Side-chain replacements in a minibinder against an Actinokineospora WXG100 protein

A tryptophan, flanked by alanines, methionines and phenylalanines, marked the largely helical binding site on this WXG100 family type VII secretion target from Actinokineospora. The binder, an 84-residue miniprotein, lay against it with two helices. All structures and binding outcomes described here came from computation, and none was measured.

Target sequence: MVDFRVDPAHLDHVVAEIVRFDTTFETALDDADKRVNQLHASWSGDAADRQRAAHEEWKRGAEKMREALATMREIAKTASGNYTDAAAANAKMWEHLR

Starting binder: ERERERERARRRRRRLRRKLRRAREAAQRDFRRANRQLEEALRDQADDDDDDDDEEEREYFEKLLSDIAENFDGLVDLLERAIA

Backbone model:
């Protein structure tokens, strides 16, 4: 059964969830970076260099995901604005009938 | 006139869906590739070292990568439903 349709309040909730995840993700990236830096404080050689390089490439991929989250926020806010405009138009018509 | 407004609304929804699909596909492709490379580097490290700390490090990243991917997929699904 299709039960939930577009609701401006729901889109605001989606934005909040995206922001929460982005914040959690940023913290996780910082924590991961600290762990890798601590590991390399006492570890050297070709294997250590390869892991460091892999971690740096991973960080670039993670930044791309953060960019996608920002795009998703834009999409949600754009959709929310469209429905807020429709709600305002309905309220205006309702006042006119008073 | 009502038909023109419906067509504009439909066009706006299609644009948003396309933008979301492109953002998802690019992010998932790039992140999966980066994850795979990191997992391989961590596996190679564990094979060269008997230290239990290496196993703990591998488990940490495996959980982190899995959690990120799952949450991202969930957010995409949530947004897709909201703009459908």
């Amino acid at each position: 059964m299709v039960d939930f349709r577009v609701d401006p309040a729901h889109l605001d909730h989606v934005v909040a969830e995206i922001v929460r995840f982005d914040t959690t993700f940023e913290t996780a990236l910082d924590d991961a970076d600290k762990r890798v830096n601590q590991l390399h404080a006492s570890w050297s050689g070709d294997a250590a260099d390869r892991q460091r390089a892999a971690h740096e490439e991973w960080k670039r991929g993670a930044e791309k995901m953060r960019e996608a989250l920002a795009t998703m926020r834009e999409i949600a806010k754009t959709a929310s604005g469209n429905y807020t405009d429709a709600a305002a138009a309905n309220a205006k018509m309702w006042e006119h009938l008073r | 006139e009502r038909e023109r407004e419906r067509e504009r609304a439909r066009r706006r929804r299609r644009r948003l869906r396309r933008k979301l699909r492109r953002a998802r596909e690019a992010a998932q492709r790039d992140f999966r590739r980066a994850n795979r490379q990191l997992e391989e580097a961590l596996r190679d490290q564990a094979d060269d070292d008997d230290d239990d700390d290496d196993e703990e490090e591998r488990e940490y990243f495996e959980k982190l990568l899995s959690d990120i991917a799952e949450n991202f997929d969930g957010l995409v699904d949530l947004l897709e439903r909201a703009i459908a």

That tryptophan, Trp58, met both binder helices. A script chose the replacements, and each round was built on and compared with the running best. Replacements were carried forward only where stated.

In round 1, introducing arginine in place of Lys19 and valine in place of Leu64 lowered the binder's predicted affinity. Arg19 kept target Ile75 but lost target Thr71, and the shorter Val64 no longer reached target Trp58. Either loss of packing could have contributed.

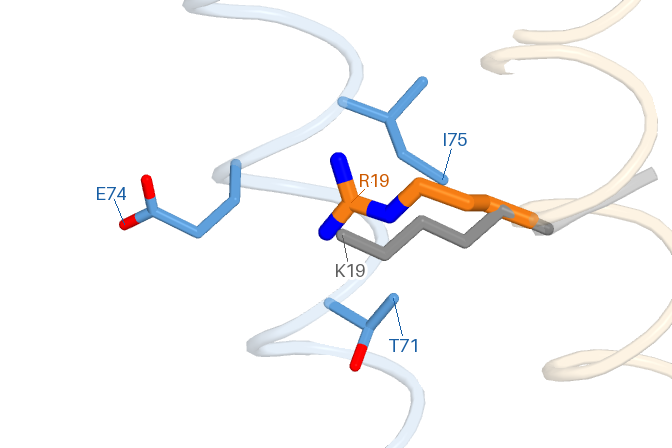
Arginine (orange) in place of binder Lys19 (gray), with target Thr71, Glu74 and Ile75 (blue). Only one of the repeated predictions is pictured each time, with dashes for its possible hydrogen bonds; the description keeps to bonds found in a majority of the models.

Round 2, glycine in place of Ala34 and glutamine in place of Leu65: predicted binding improved. Gly34 only grazed target Trp58, which alanine had packed against, while Gln65 retained leucine's contact with that ring. These contacts did not explain the gain. Both replacements entered the running best.

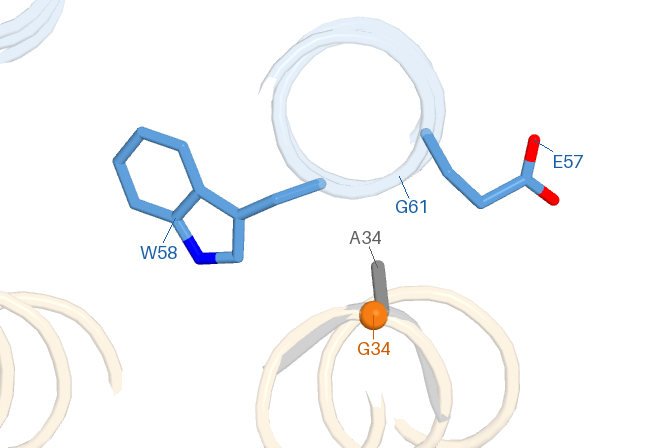
Glycine in place of binder Ala34, with target Glu57, Trp58 and Gly61.

If the binder took on phenylalanine in place of Arg33, valine in place of Gln65, tyrosine in place of Asn71 and lysine in place of Ile83 (round 3), its engagement would likely be impaired. Phe33 gained packing on target Glu57, and positions 65 and 71 kept their partners. However, Lys83 left target Ile75, and binder Leu16 lost target Thr78 and Ala79, suggesting that this end of the interface had loosened.

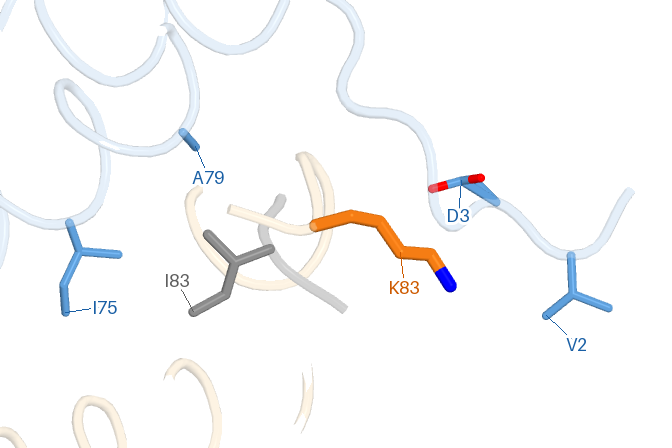
Lysine in place of binder Ile83, with target Val2, Asp3, Ile75 and Ala79.

Introducing tyrosine in place of Gln65 and valine in place of Phe72 in round 4 sharply lowered predicted affinity. Phenylalanine had covered target Met65, Ala68, Leu69 and Met72, whereas valine reached only Met65 and Phe21, probably leaving a hydrophobic hollow underfilled. Tyr65 also made little contact with target Trp58.

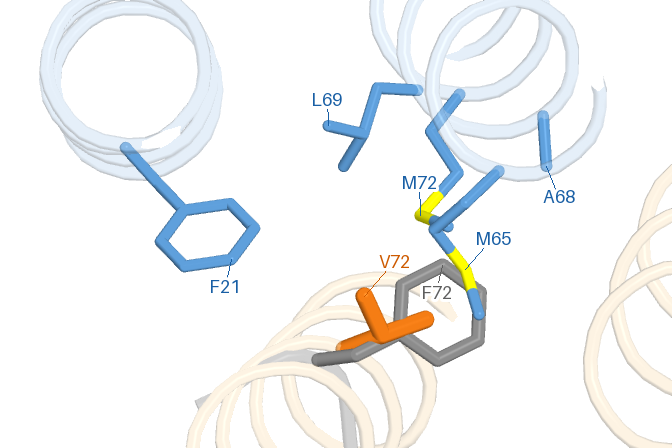
Valine in place of binder Phe72, with target Phe21, Met65, Ala68, Leu69 and Met72.

Round 5, glutamate in place of Tyr60 and histidine in place of Leu75: predicted binding deteriorated greatly. No reliable bound arrangement emerged. Tyr60 had rested on target Ala32 and Arg35, and Leu75 on target Glu17, Ile18 and Phe21, so more polar side chains may have suited these packing roles poorly.

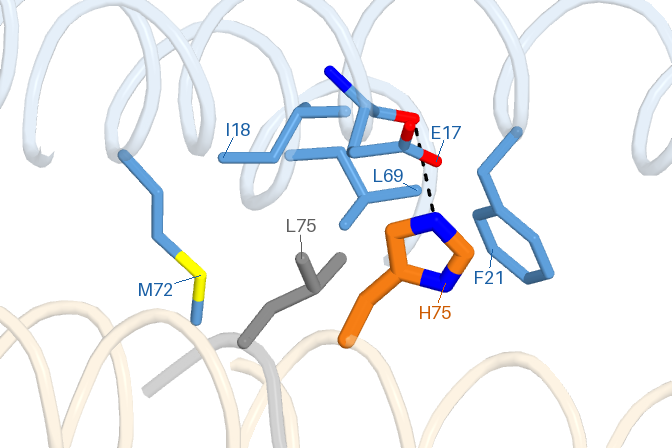
Histidine in place of binder Leu75, with target Glu17, Ile18, Phe21, Leu69 and Met72.

With glutamate in place of Arg33, serine in place of Asn35, arginine in place of Gln45 and glutamate in place of Leu78 (round 6), engagement would likely be preserved. Ser35 kept the hydrogen bond to target Trp58. Arg45 traded a hydrogen bond to target Gln51 for packing on target Leu39. Glu78 gave up packing and approached the like-charged target Glu17, apparently at little net cost.

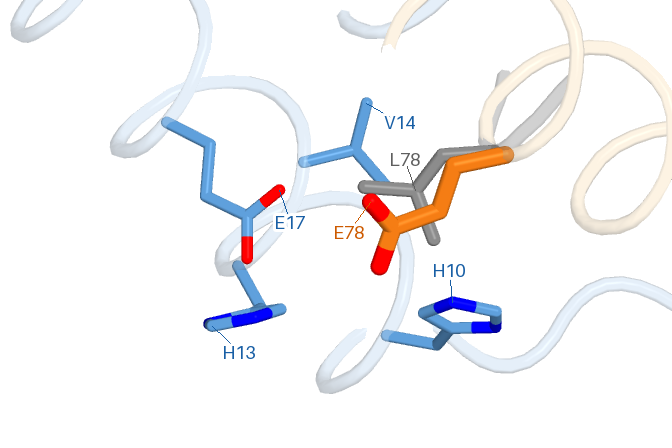
Glutamate in place of binder Leu78, with target His10, His13, Val14 and Glu17.

In round 7, introducing asparagine in place of Glu5, arginine in place of Leu20, leucine in place of Tyr60 and histidine in place of Leu64 greatly lowered predicted affinity. The complex could not be placed with confidence. Leu20 had packed on target Met72 and Ile75, and Leu64 on target Trp58, all greasy surfaces where charged or polar groups were plausibly unwelcome.

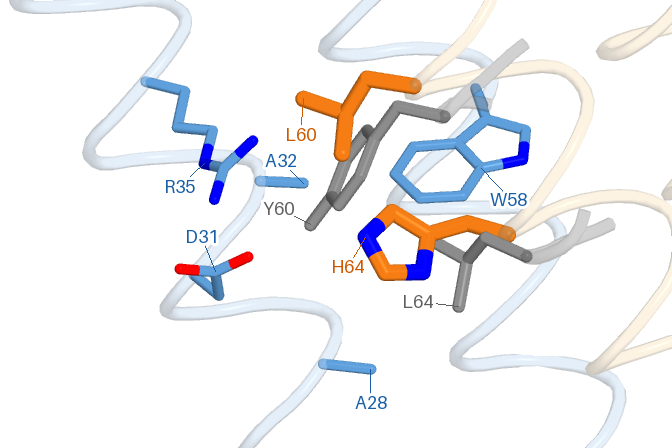
Leucine in place of binder Tyr60 and histidine in place of Leu64, with target Ala28, Asp31, Ala32, Arg35 and Trp58.

Round 8, arginine in place of Leu75 and tryptophan in place of Val76: predicted binding deteriorated. Arg75 formed a salt bridge and a backbone hydrogen bond with target Glu17, and Trp76 added target Ala68, but binder Phe72 lost target Met72. The new bonds may not have repaid the cost of crowding or of partly burying a charge.

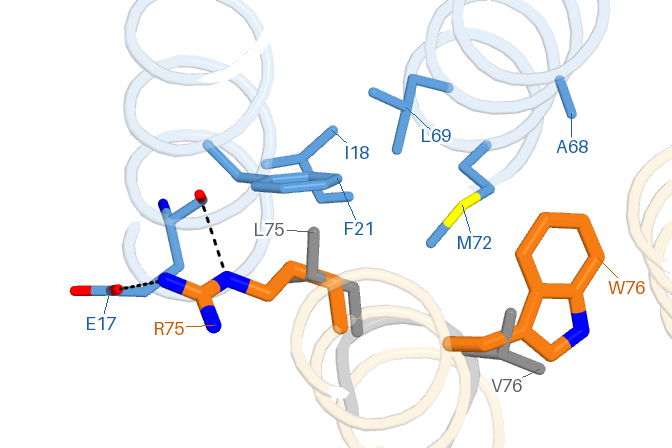
Arginine in place of binder Leu75 and tryptophan in place of Val76, with target Glu17, Ile18, Phe21, Ala68 and Met72.

Given tyrosine in place of Lys19, phenylalanine in place of Asn35, and tryptophan in place of both Gln37 and Tyr60 (round 9), the binder would likely engage less well. Its position shifted, with Tyr19 leaving target Thr71, Glu74 and Ile75 for Asn90, Ala91 and Trp94. Trp37 gained packing, but Phe35 could not keep the hydrogen bond to target Trp58, and Trp60 scarcely met target Arg35.

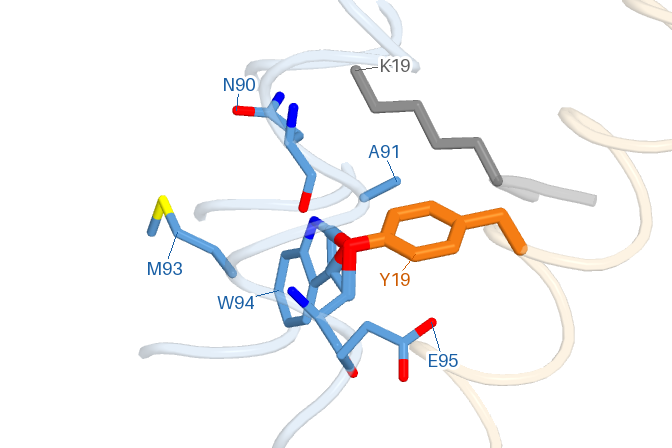
Tyrosine in place of binder Lys19, with target Asn90, Ala91 and Trp94 and the earlier binder overlaid on the new pose.

Introducing valine in place of Ala23, alanine in place of Asp30, serine in place of Asn35 and leucine in place of Phe61 in round 10 left predicted affinity about the same. Val23 added target Ala68, while Leu61 lost target His55 and Ser35 lacked the hydrogen bond to target Trp58. Gains and losses may have cancelled.

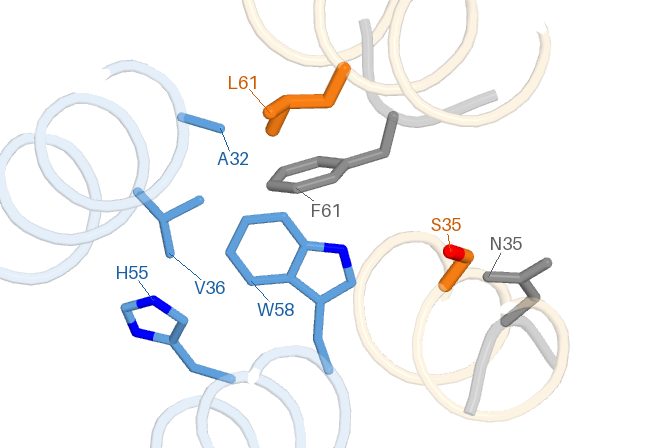
Leucine in place of binder Phe61 and serine in place of Asn35, with target Ala32, Val36, His55 and Trp58.

Round 11, valine in place of Ala23, tryptophan in place of Phe61, and glutamate in place of both Asn71 and Leu78: predicted binding improved. Trp61 retained target Ala32, Val36 and His55 and also reached Trp58, while Val23 again added target Ala68. The extra packing perhaps outweighed repulsion between Glu71 and target Glu17, although no replacement was tested alone. All four entered the running best.

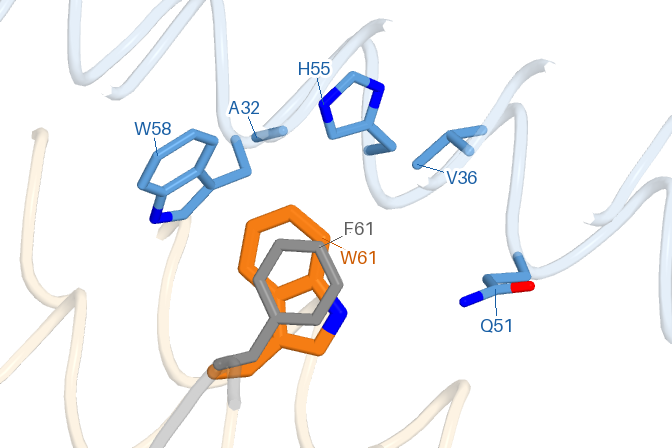
Tryptophan in place of binder Phe61, with target Ala32, Val36, Gln51, His55 and Trp58.

If the binder took on leucine in place of Arg12, glutamate in place of Gly34, serine in place of Glu57 and leucine in place of Trp61 (round 12), engagement would likely be severely impaired. Leu61 held only target Ala32, Ser57 lost the salt bridge to target Arg35, and Glu34 approached the like-charged target Glu57. Leu61 had been tolerated in round 10, so its companions probably shared responsibility.

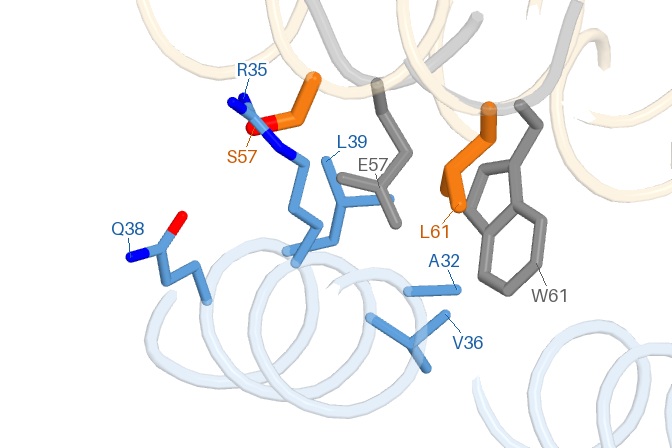
Leucine in place of binder Trp61 and serine in place of Glu57, with target Ala32, Arg35, Val36 and Leu39 and the earlier binder overlaid on the new pose.

In round 13, introducing histidine in place of Phe31, methionine in place of Glu71, and phenylalanine in place of both Leu75 and Leu79 sharply lowered predicted affinity. His31 lost target Trp58 and Ala62, and Phe75 lost target Ile18. Phe79 additionally reached target Leu11 and Ile18, but the two new rings may have been too bulky for close helix packing.

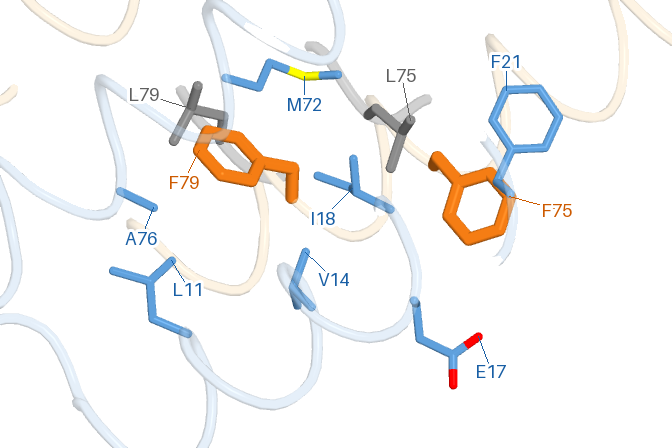
Phenylalanine in place of binder Leu79 and Leu75, with target Leu11, Val14, Ile18, Phe21 and Met72.

Round 14, methionine in place of Gln45, leucine in place of Glu57, tyrosine in place of Ile68 and valine in place of Ala82: predicted binding deteriorated. Tyr68 spread from target Phe25 onto Phe21, Thr24 and Ala28. Leu57, however, could form neither the salt bridge to target Arg35 nor the hydrogen bond to target Gln51, a possible reason for the decline.

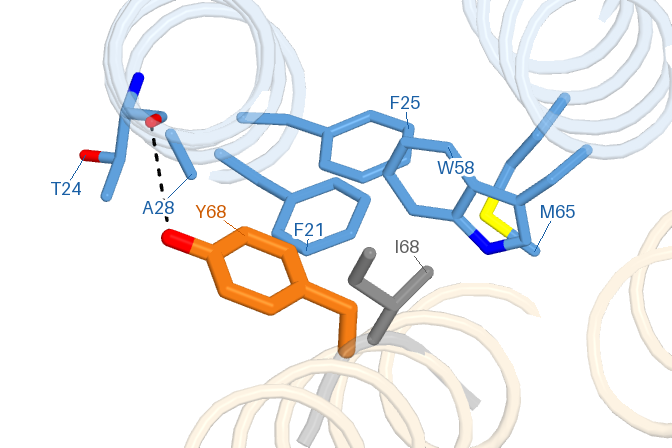
Tyrosine in place of binder Ile68, with target Phe21, Thr24, Phe25 and Ala28.

With glycine in place of Ala27, tyrosine in place of Phe31, lysine in place of Leu42 and leucine in place of Glu71 (round 15), engagement would likely be much impaired. Tyr31, like histidine earlier, lost target Trp58, suggesting that this spot suited a wholly nonpolar ring. Gly27 and Lys42 also largely withdrew from target Met65 and Gln51, respectively.

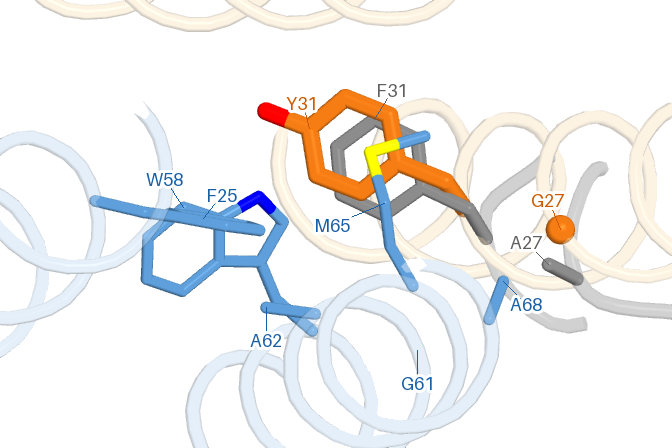
Tyrosine in place of binder Phe31 and glycine in place of Ala27, with target Trp58, Ala62 and Met65.

Introducing glutamine in place of Leu38 and tryptophan in place of Gln45 in round 16 kept predicted affinity roughly level. Gln38 lost target Ala54 but stayed on Trp58 and hydrogen-bonded to His55. Trp45 packed on target Leu39 as well as Trp43, without evident net benefit.

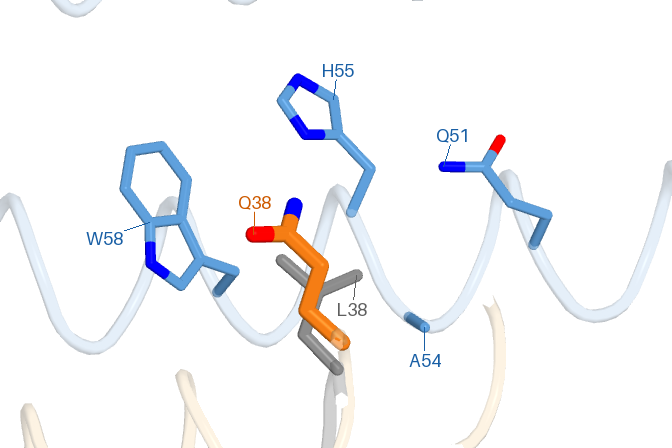
Glutamine in place of binder Leu38, with target Gln51, Ala54, His55 and Trp58.

Round 17, serine in place of Leu38 and glutamine in place of Tyr60: predicted binding deteriorated. Ser38 hardly reached target Ala54 or Trp58, and Gln60 left target Arg35. Since glutamine had been tolerated at position 38, length may have mattered more there than polarity.

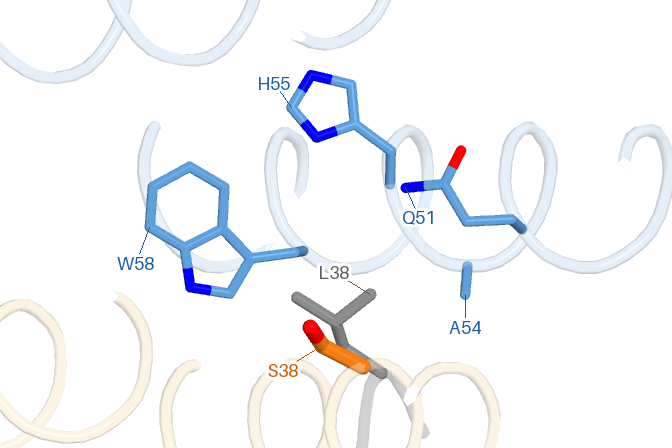
Serine in place of binder Leu38, with target Gln51, Ala54, His55 and Trp58.

Given glutamine in place of Glu56, aspartate in place of both Glu57 and Gln65, and phenylalanine in place of Leu75 (round 18), the binder would likely engage far less well. Asp57 kept the salt bridge to target Arg35 but lost target Gln51, and both Asp65 and binder Phe31 lost target Trp58. Phe75 retained leucine's partners, so the contacts did not reveal its part.

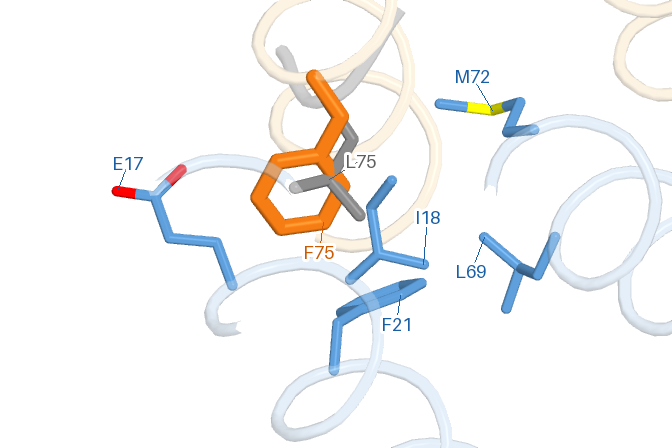
Phenylalanine in place of binder Leu75, with target Glu17, Ile18, Phe21, Leu69 and Met72.

In round 19, introducing glutamine in place of Tyr60 and alanine in place of Leu79 greatly lowered predicted affinity. Leucine had packed among target Val14, Met72, Ile75 and Ala76, whereas alanine merely brushed Val14. Binder Glu57 also lost its salt bridge. The drop exceeded that of round 17, which shared Gln60, consistent with a costly cavity at position 79.

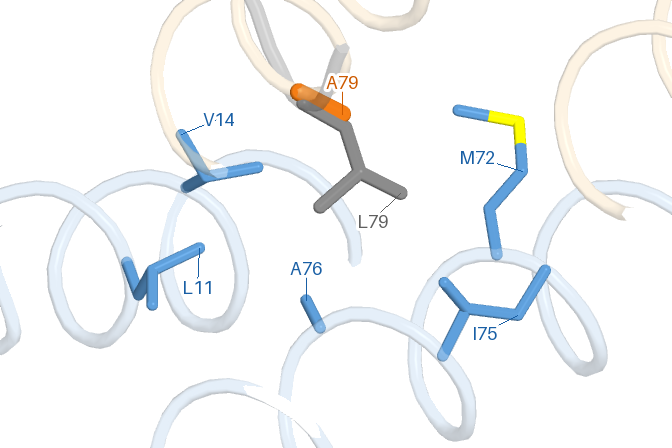
Alanine in place of binder Leu79, with target Leu11, Val14, Met72, Ile75 and Ala76.

The best design overall came from round 11 and carried Val23, Gly34, Trp61, Gln65, Glu71 and Glu78. It was predicted to bind far better than the starting design, with a confidently modelled interface.

Final binder: ERERERERARRRRRRLRRKLRRVREAAQRDFRRGNRQLEEALRDQADDDDDDDDEEEREYWEKLQSDIAEEFDGLVDELERAIA

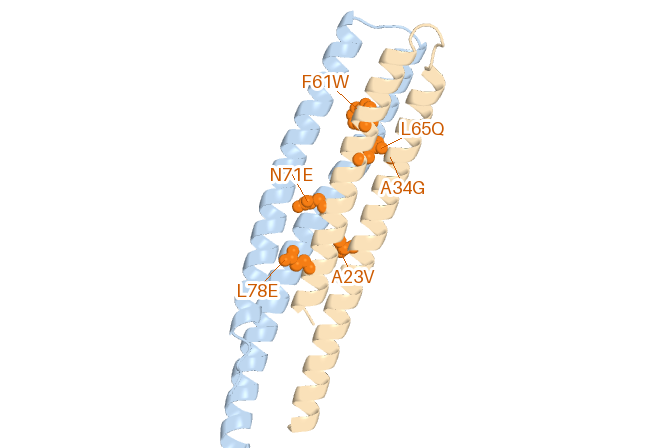
The final complex, with the target pale blue, the binder pale orange and side chains that differ from the start as orange spheres.

The predictions favored well-fitted hydrophobic packing, although grouped replacements left individual contributions uncertain. Around target Trp58, they favored a nonpolar ring at binder position 31, a large aromatic at 61, leucine at 64 and a side chain as long as leucine or glutamine at 38. Along the target surface formed by Val14, Ile18, Phe21, Met65 and Met72, they favored binder Phe72, Leu75 and Leu79. Beside target Arg35, they favored binder Glu57 for the salt bridge and Tyr60 for packing.

Binder positions 45 and 78 appeared more permissive. The changes to avoid, by these predictions, were shrinking binder Phe72 or Leu79, putting bulkier or polar groups at 75, and placing polar groups at 20 or 31. Additional contacts alone did not ensure better predicted binding.